# Covering a Nonpolar Patch Between Two Acids

## The site and its chemistry

The target is a SpoVT-AbrB domain-containing protein from *Pseudoalteromonas*. Its surface here poses a mixed problem. M1, F2, F3, I29 and I33 offer nonpolar surface that a binder can shield from water, but the acids E28 and E93 and the bases K4 and K101 lie close by, and each penalizes a badly placed charge. The strand around Y94 also exposes backbone groups that can hydrogen bond. A binder must therefore be greasy in some places and polar in others, often within a few residues.

The binder is an antibody Fv. H: marks its heavy chain and L: its light chain, each numbered sequentially; residues without a prefix belong to the target. Structures and outcomes alike are computed, the outcomes read from a structure prediction model's confidence in the interface, and nothing has been measured in a laboratory.

Target sequence: MFFKTTVWSSGKPNNITGAGFGIRIPKEIKENIFSEQWGHVLIKTNNHSFKVDITPGFWNKCNELRNPQIGLWLIENKLNHWKSGFPSEVGVEYLGSQDFKLTTI

Starting binder, the first parent: VH: QVQLVQSGAEVKKPGASVKVSCKASGYTLTDYAISWVRQAPGQGIEWMGWIFAGLGYTNYAQKVQGRVTMTTDRSTSTAYMDLRSLRSDDTAVYYCARNIYMEIENIWFLYNMDVWGQGTTVTVSS VL: DVVMTQSPLSLPVTLGQPASISCRSSQSVQFNPNLNLLNWFQQRPGQSPRRLIYKGSKRTSGVPDRFSGSGSGTDFTLKISRVEAEDVGFYYCMQNFATPNTFGGGTKVEIK

In silico complex, binder last:
Amino acid sequence: MFFKTTVWSSGKPNNITGAGFGIRIPKEIKENIFSEQWGHVLIKTNNHSFKVDITPGFWNKCNELRNPQIGLWLIENKLNHWKSGFPSEVGVEYLGSQDFKLTTI
Amino acid sequence: QVQLVQSGAEVKKPGASVKVSCKASGYTLTDYAISWVRQAPGQGIEWMGWIFAGLGYTNYAQKVQGRVTMTTDRSTSTAYMDLRSLRSDDTAVYYCARNIYMEIENIWFLYNMDVWGQGTTVTVSS
Amino acid sequence: DVVMTQSPLSLPVTLGQPASISCRSSQSVQFNPNLNLLNWFQQRPGQSPRRLIYKGSKRTSGVPDRFSGSGSGTDFTLKISRVEAEDVGFYYCMQNFATPNTFGGGTKVEIK
């Protein structure tokens, strides 16, 4: 399965290191695919594979996967800047298990 | 009325390339994804990848990553699969298939392959 | 990859009798209680595959009602209530839950 989602950023993201960036996970994906037993997910891009930890805040507050490696990928693809109210969009494919592919669209 | 028509059979030598065409009619090509699969003689069906030109997105199976390119030509309503550096184990019937998407709460379920091309036999032999 | 296992591999059937094909996935392909991302295809001799069933149990338009799909999660069944001569060929399950899409190894249905 494939879904589109939006980029998240903190108030002061780092456009060199990728810190302060993430992607939003749709409610339906969180509820039907994610498990509270997962400590992390594996994010794959065309060139990289990295773990993203799942914190209690993901389950209790905000539906975002946050990681500097996501941020670096966004910077590489020029997705780290957007017009206010129009965040960058990304594609995500579910690969089975705890694995997801992050892609440009 | 929806139809996918593929190019004819090809015989190739190892190391060559093949480009298979898949002409769509009865719908707008860029509104749906096209999957490419193959079936080796006496074997099951193997997914090679898909292209969704409307989203600007391709995904290739790991086994063929680096050797395959999938494209579309909007003016001719045709999808293409170009497989390079052919080996004898690339001998198969190659199919294109349309993927109608299901959207459930902004989640897209692609790759359901509702319409198939007639197949293109590619033979790779010395 | 999600592994799809079909049984039997070969299914000789008498005309007019029922046939049943099993498909099992290595992980659940159920998105929610009402949605299973499991499809069935028929490949008649010398033809390309055609989709018979999607969402685990929904018949594609124009597919005879003697074909039915059932099951959920990891275990699915394709049934033909009364086999006809035109039903000869290979049958494949496929999951579209995870990428890559993966097919079962196929079941050959033949008339004995």

## Two aromatic side chains, in CDR-H2 and CDR-L1

Round 1 combines H:Y57K in CDR-H2 with L:F31P in CDR-L1. Once both are made, the binder is predicted to grip the target far more loosely than the parent does, so the parent stands. In the parent, H:Y57 lies against F2, E93 and T103 and hydrogen bonds to E93, while L:F31 covers M1, E28, I29, N32 and I33. The model does not place the altered binder reliably, so its new contacts cannot be read. Both substitutions remove an aromatic ring from nonpolar surface, which probably hurts, though the share of each is unknown.

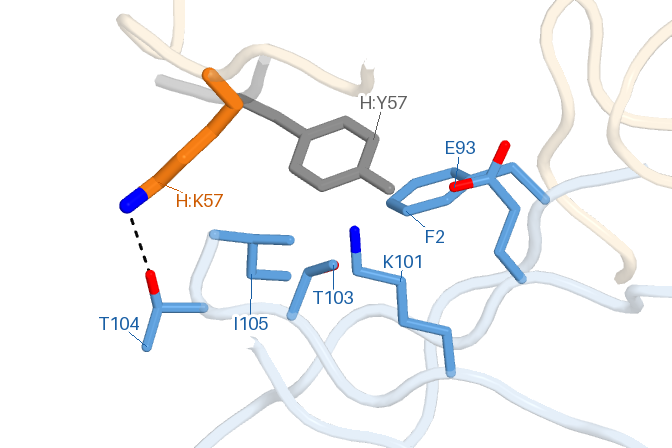
H:Y57K in close-up, with the old side chain gray, the new one orange and the target's residues, including F2, E93, K101 and T103, in blue. The close-ups each come from a single predicted structure, whose polar contacts are dashed; some don't hold up in repeat predictions, and the text doesn't count them.

Round 2 brings H:Y57H, H:M102E and H:W108Y together with L:F31Y; H:102 and H:108 are in CDR-H3. It would seem that this set leaves predicted affinity for the target higher, and it becomes the new parent. H:H57 still touches F2 and T103 but gives up the hydrogen bond to E93. H:E102, like the methionine before it, makes no lasting contact. H:Y108 keeps the old contact with K4 and adds F2, with a backbone-to-backbone hydrogen bond to F2; nearby, H:N106 gains one to K4. L:Y31 keeps M1, I29, N32 and I33 in reach. The new backbone bonds to the target's first strand may account for part of the gain, but four substitutions arrive at once.

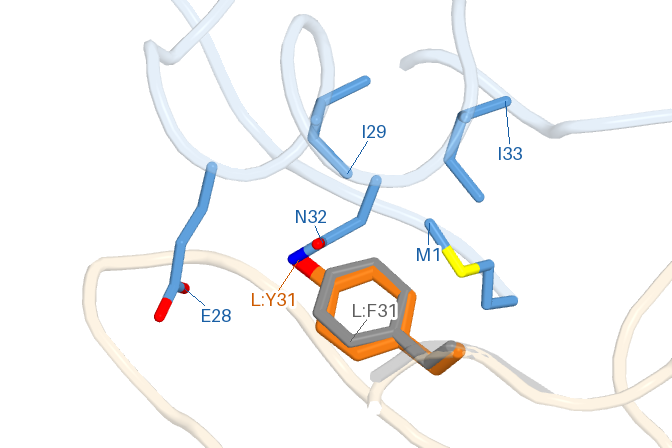
L:F31Y in close-up, beside M1, E28, I29, N32 and I33 of the target.

## The E28 corner and the light-chain loops

Round 3 makes H:I104R in CDR-H3 and L:F97L in CDR-L3. Carrying both, the binder is predicted to bind better than the parent, and the pair is kept. H:I104 only grazes E28, whereas H:R104 forms a salt bridge with it. L:L97 keeps the backbone-to-backbone hydrogen bond with M1 and the contact with Y94, but loses the phenylalanine's hold on the side chains of M1 and I33. L:Y31 now hydrogen bonds to E28. Pairing opposite charges at E28 is a plausible source of the gain, though the two substitutions are not separated.

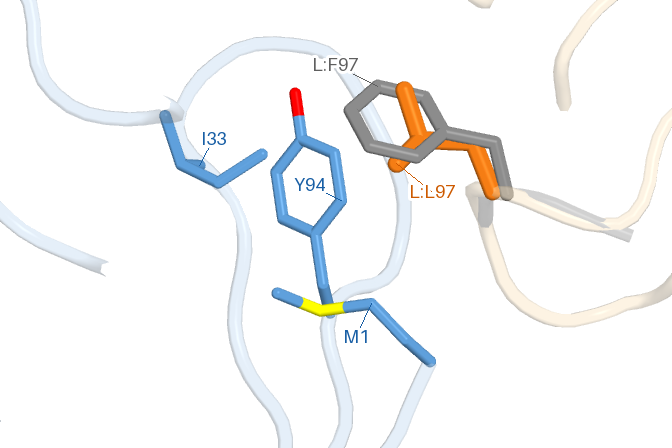
L:F97L in close-up, with target residues M1, I33 and Y94.

Round 4 tries H:R104Y with L:Q27W, the latter in CDR-L1. Predicted affinity after the two stands below that of the parent, which is retained. H:Y104 still lies against E28 but cannot form the salt bridge. L:Q27 hydrogen bonds to Y94 and, through its side chain, to the backbone of S97, while also touching G96; L:W27 keeps only a contact with S97. Tryptophan cannot replace glutamine's paired polar groups, which may explain some of the loss.

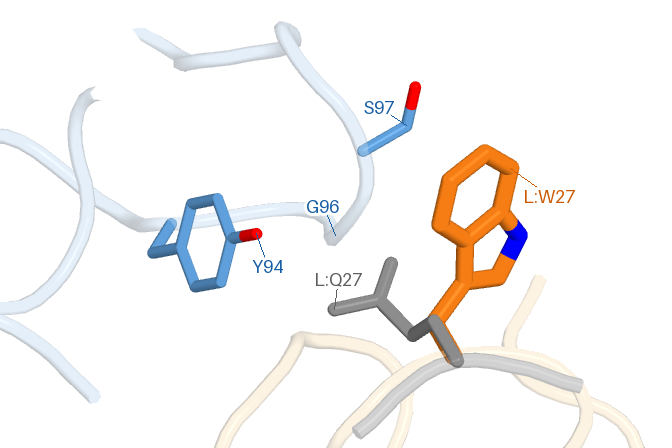
L:Q27W in close-up, near Y94, G96 and S97 of the target.

Round 5 joins H:F52Y in CDR-H2 to L:A98N and L:T99N, neighbors in CDR-L3. Once these are made, the binder is predicted to grip the target far more loosely than the parent does, and none is carried forward. H:F52 rests on F2; H:Y52 has no stable contact. L:N98 keeps Y94 and L95, adds G96, and hydrogen bonds to that glycine's backbone. L:N99 preserves the hydrogen bond to E93 and the backbone pairing with Y94, but not the threonine's contact with the side chains of E93 and L95. More polarity beside nonpolar surface may be unfavorable, yet so large a drop exceeds what these contacts explain.

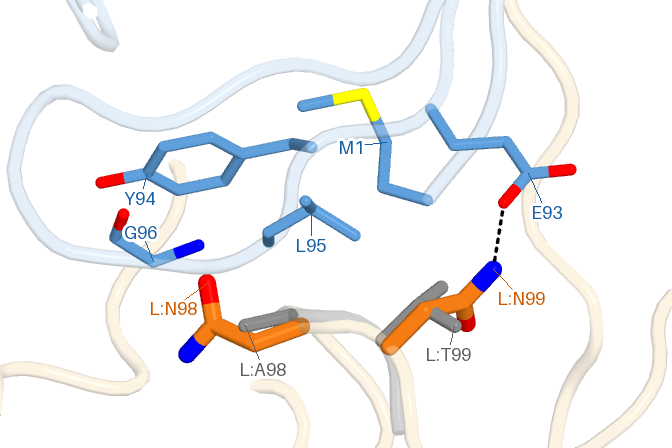
L:A98N and L:T99N in close-up, facing M1, E93, Y94, L95 and G96 of the target.

## CDR-L3 along the Y94 strand

Round 6 pairs L:L97V with L:T99S. It would seem that the pair leaves predicted affinity for the target lower, and the parent remains. L:V97 reproduces the leucine's listed contacts, the backbone bond with M1 and the touch on Y94. L:S99 keeps the backbone pairing with Y94 and still meets E93, but loses the hydrogen bond to E93 and the contact with L95. Both side chains are smaller and probably fill less space, though which one matters more is not resolved.

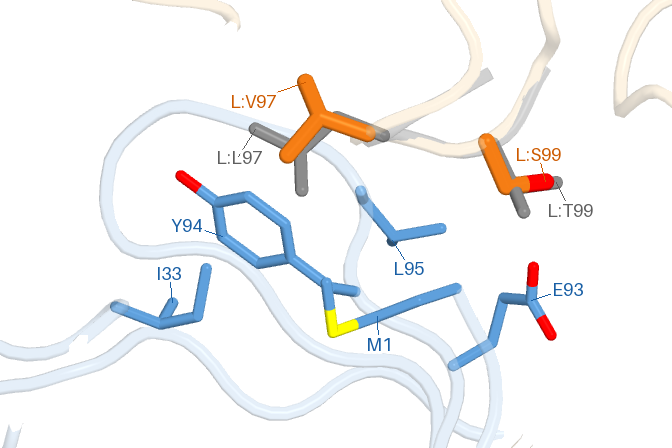
L:L97V and L:T99S in close-up, with M1, I33, E93, Y94 and L95 of the target.

Round 7 sets H:H57Q beside L:A98S. Carrying them, the binder is predicted to bind worse than the parent, so neither is kept. H:Q57 stays on F2 and replaces its contact with T103 by hydrogen bonds to T103 and, from its side chain, to the backbone of T104. L:S98 holds Y94 and L95 just as alanine does. The contacts do not explain the loss: on paper, the hydrogen bonding improves.

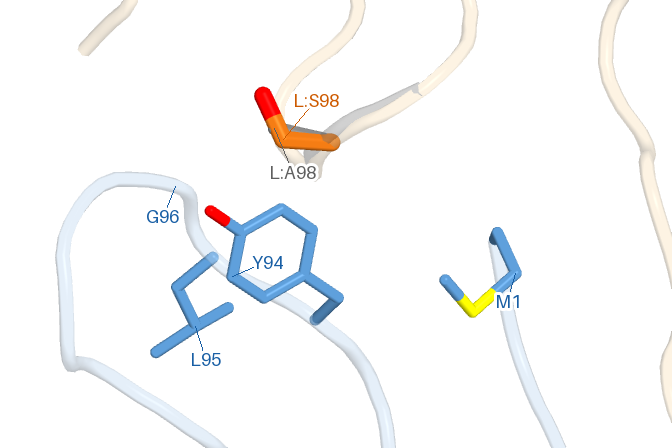
L:A98S in close-up, beside M1, Y94, L95 and G96 of the target.

Round 8 combines H:T58A in CDR-H2, H:N106G in CDR-H3 and L:T99S. Predicted affinity after the three stands about level with that of the parent, which is left unchanged. H:58 has no lasting target contact with either residue. H:G106 keeps the backbone bond with K4 but loses the side chain's contact there. L:S99 again gives up the hydrogen bond to E93 and the contact with L95. Here that loss comes without a clear penalty, so it may be tolerable, unless a companion substitution offsets it.

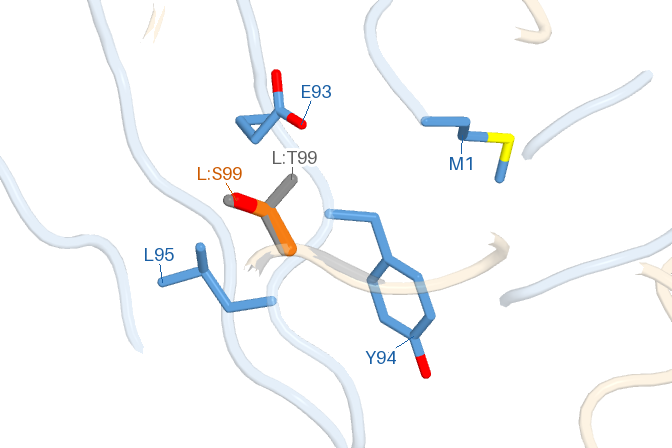
L:T99S in close-up, near M1, E93, Y94 and L95 of the target.

## The helix face at E28, I29 and I33

Round 9 makes three light-chain substitutions, L:Y31V, L:A98V and L:T99Y. Once they are in place, the binder is predicted to grip the target far more loosely than the parent does, and the parent stands. L:Y31 had spanned M1, E28, I29, N32 and I33 and hydrogen bonded to E28. The altered complex is not modelled with confidence, so no replacement contacts can be trusted. Valine has neither the ring nor the hydroxyl of tyrosine, a likely part of the problem, but the other two changes may contribute.

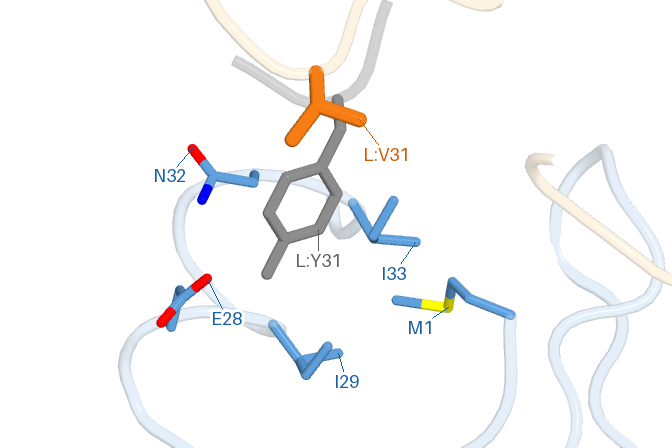
L:Y31V in close-up, laid onto the earlier design's pose beside M1, E28, I29, N32 and I33 of the target.

Round 10 gathers H:W50N and H:N59R in CDR-H2, H:I107N in CDR-H3 and L:T99Y. It would seem that the set leaves predicted affinity for the target far lower, and it is dropped. H:N50 loses the tryptophan's faint touch on E93. H:R59 turns a hydrogen bond to E93 into a salt bridge, but also brings its positive charge near K101. H:N107 hydrogen bonds to E28 and keeps I29, but no longer reaches F3. L:Y99 touches M1 and E93 while losing the hydrogen bond to E93 and the contact with L95. Placing a polar asparagine where isoleucine met nonpolar surface is one probable cost among several.

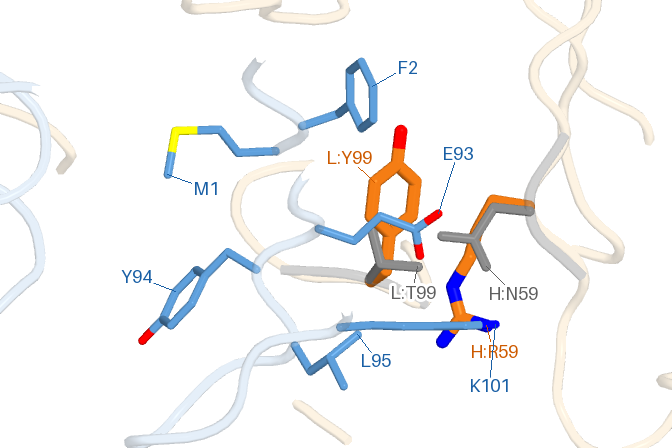
L:T99Y and H:N59R in close-up, with M1, F2, E93, Y94, L95 and K101 of the target.

Round 11 couples L:Y31H with L:T99N. Carrying both, the binder is predicted to bind far worse than the parent, which is kept. L:H31 retains the hydrogen bond to E28 and its contacts with E28, N32 and I33, but loses M1 and I29. L:N99 keeps its hydrogen bonds to E93 and Y94 and its contact with L95. Histidine's smaller, more polar ring probably covers the nonpolar surface less well, though L:T99N may share the blame.

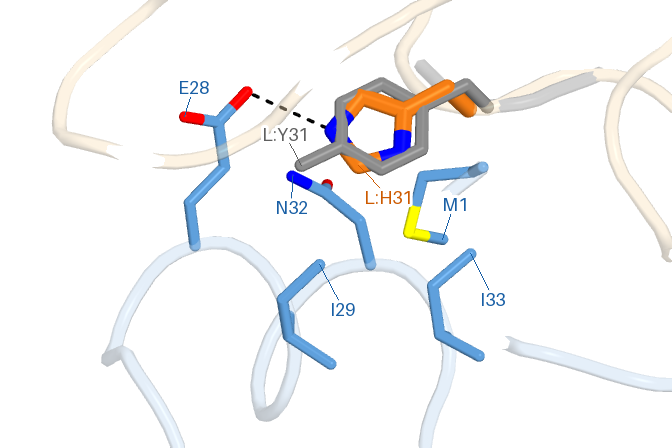
L:Y31H in close-up, facing M1, E28, I29, N32 and I33 of the target.

Round 12 unites H:R104K, H:I107N, L:Q27W and L:L97V. Predicted affinity after all four stands below that of the parent, and none is adopted. H:K104 makes no stable contact, so the salt bridge with E28 is gone. H:N107 hydrogen bonds to E28 but leaves F3 and I29. L:W27 again exchanges its hydrogen bonds for a contact with S97, while L:V97 keeps the leucine's contacts. H:Y108 gains M1, and H:N59 shifts its hydrogen bond from E93 to K101. Lost nonpolar cover at H:107 is a reasonable suspect, but the four effects remain entangled.

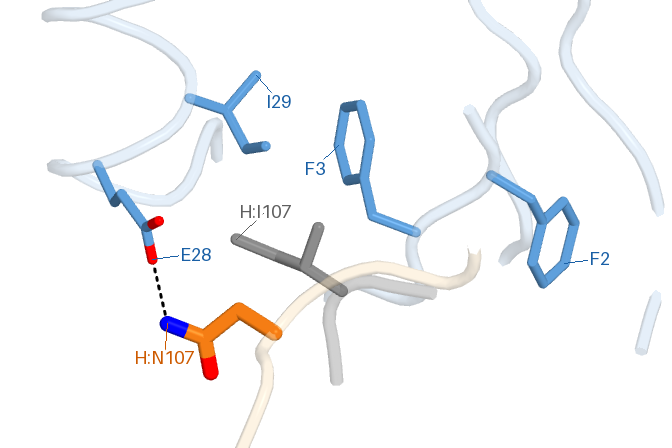
H:I107N in close-up, near F2, F3, E28 and I29 of the target.

## CDR-H3 and its CDR-H2 neighbors

Round 13 introduces H:W50H, H:R104N and H:N106W. Once these are made, the binder is predicted to grip the target more tightly than the parent does, and it becomes the new parent. H:H50 grazes E93 as tryptophan did. H:N104 gives up the salt bridge with E28, and H:W106 gives up the asparagine's contacts with K4; neither newcomer has a lasting target contact. Elsewhere, H:H57 gains a hydrogen bond to E93, H:N59 gains one to K101, and H:Y108 reaches M1. The direct contacts do not explain the gain; a resettled CDR-H3 is possible, but unproven.

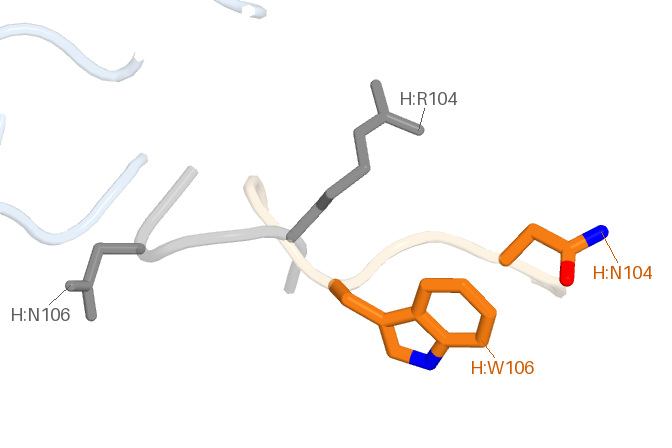
H:R104N and H:N106W in close-up, the old binder laid onto the new pose, with no target residue near enough to be drawn.

Round 14 places H:L55I in CDR-H2 with H:N104R and L:N34G in CDR-L1. It would seem that the trio leaves predicted affinity for the target lower, so the parent is retained. H:I55 still rests on F2, and H:R104 restores the salt bridge with E28. L:34 has no stable contact before or after. Meanwhile H:L110 loses M1 and H:Y111 loses F2. Those lost nonpolar contacts may outweigh the recovered charge pair, though no single substitution can be blamed.

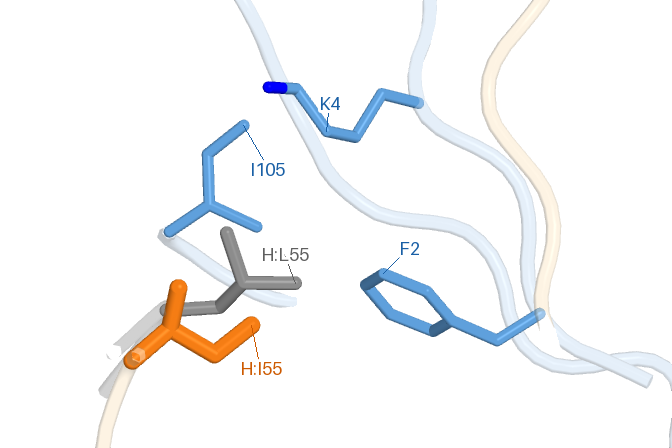
H:L55I in close-up, beside F2, K4 and I105 of the target.

The binder from Round 13 is thus the overall best, predicted to bind far better than the starting one, with its interface modelled confidently.

Final binder: VH: QVQLVQSGAEVKKPGASVKVSCKASGYTLTDYAISWVRQAPGQGIEWMGHIFAGLGHTNYAQKVQGRVTMTTDRSTSTAYMDLRSLRSDDTAVYYCARNIYEENEWIYFLYNMDVWGQGTTVTVSS VL: DVVMTQSPLSLPVTLGQPASISCRSSQSVQYNPNLNLLNWFQQRPGQSPRRLIYKGSKRTSGVPDRFSGSGSGTDFTLKISRVEAEDVGFYYCMQNLATPNTFGGGTKVEIK

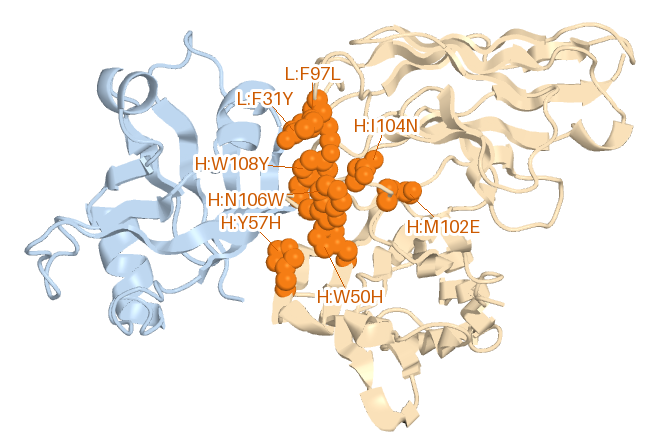
The whole final complex, with the target pale blue, the binder pale orange, and side chains that differ from the start shown as orange spheres.

## What this target asks of a binder

The predictions favor a broad aromatic side chain at L:31, over M1, I29 and I33. Tyrosine, which also reaches E28, arrives with a gain; proline, valine and histidine all appear in large losses, though never alone. At H:107 they favor nonpolar isoleucine, since asparagine appears only in losing combinations.

Along the Y94 strand, L:27 appears to need glutamine's hydrogen bonding, and tryptophan accompanies a loss both times. L:98 is best left as small alanine, and L:97 as leucine rather than valine. At L:99, threonine is the safe choice: serine is level in one combination and worse in another, while asparagine and tyrosine occur only in large losses.

In CDR-H2, histidine at H:57 suits F2, T103 and E93 better than lysine or glutamine appears to, and nonpolar residues at H:52 and H:55 suit F2. A salt bridge to E28 from H:104 looks optional: arginine arrives with one gain, asparagine with another. The thing to avoid is trading nonpolar cover for polarity or charge on the strength of one new bond. Since nearly every lesson comes from combined substitutions, each is best tested singly.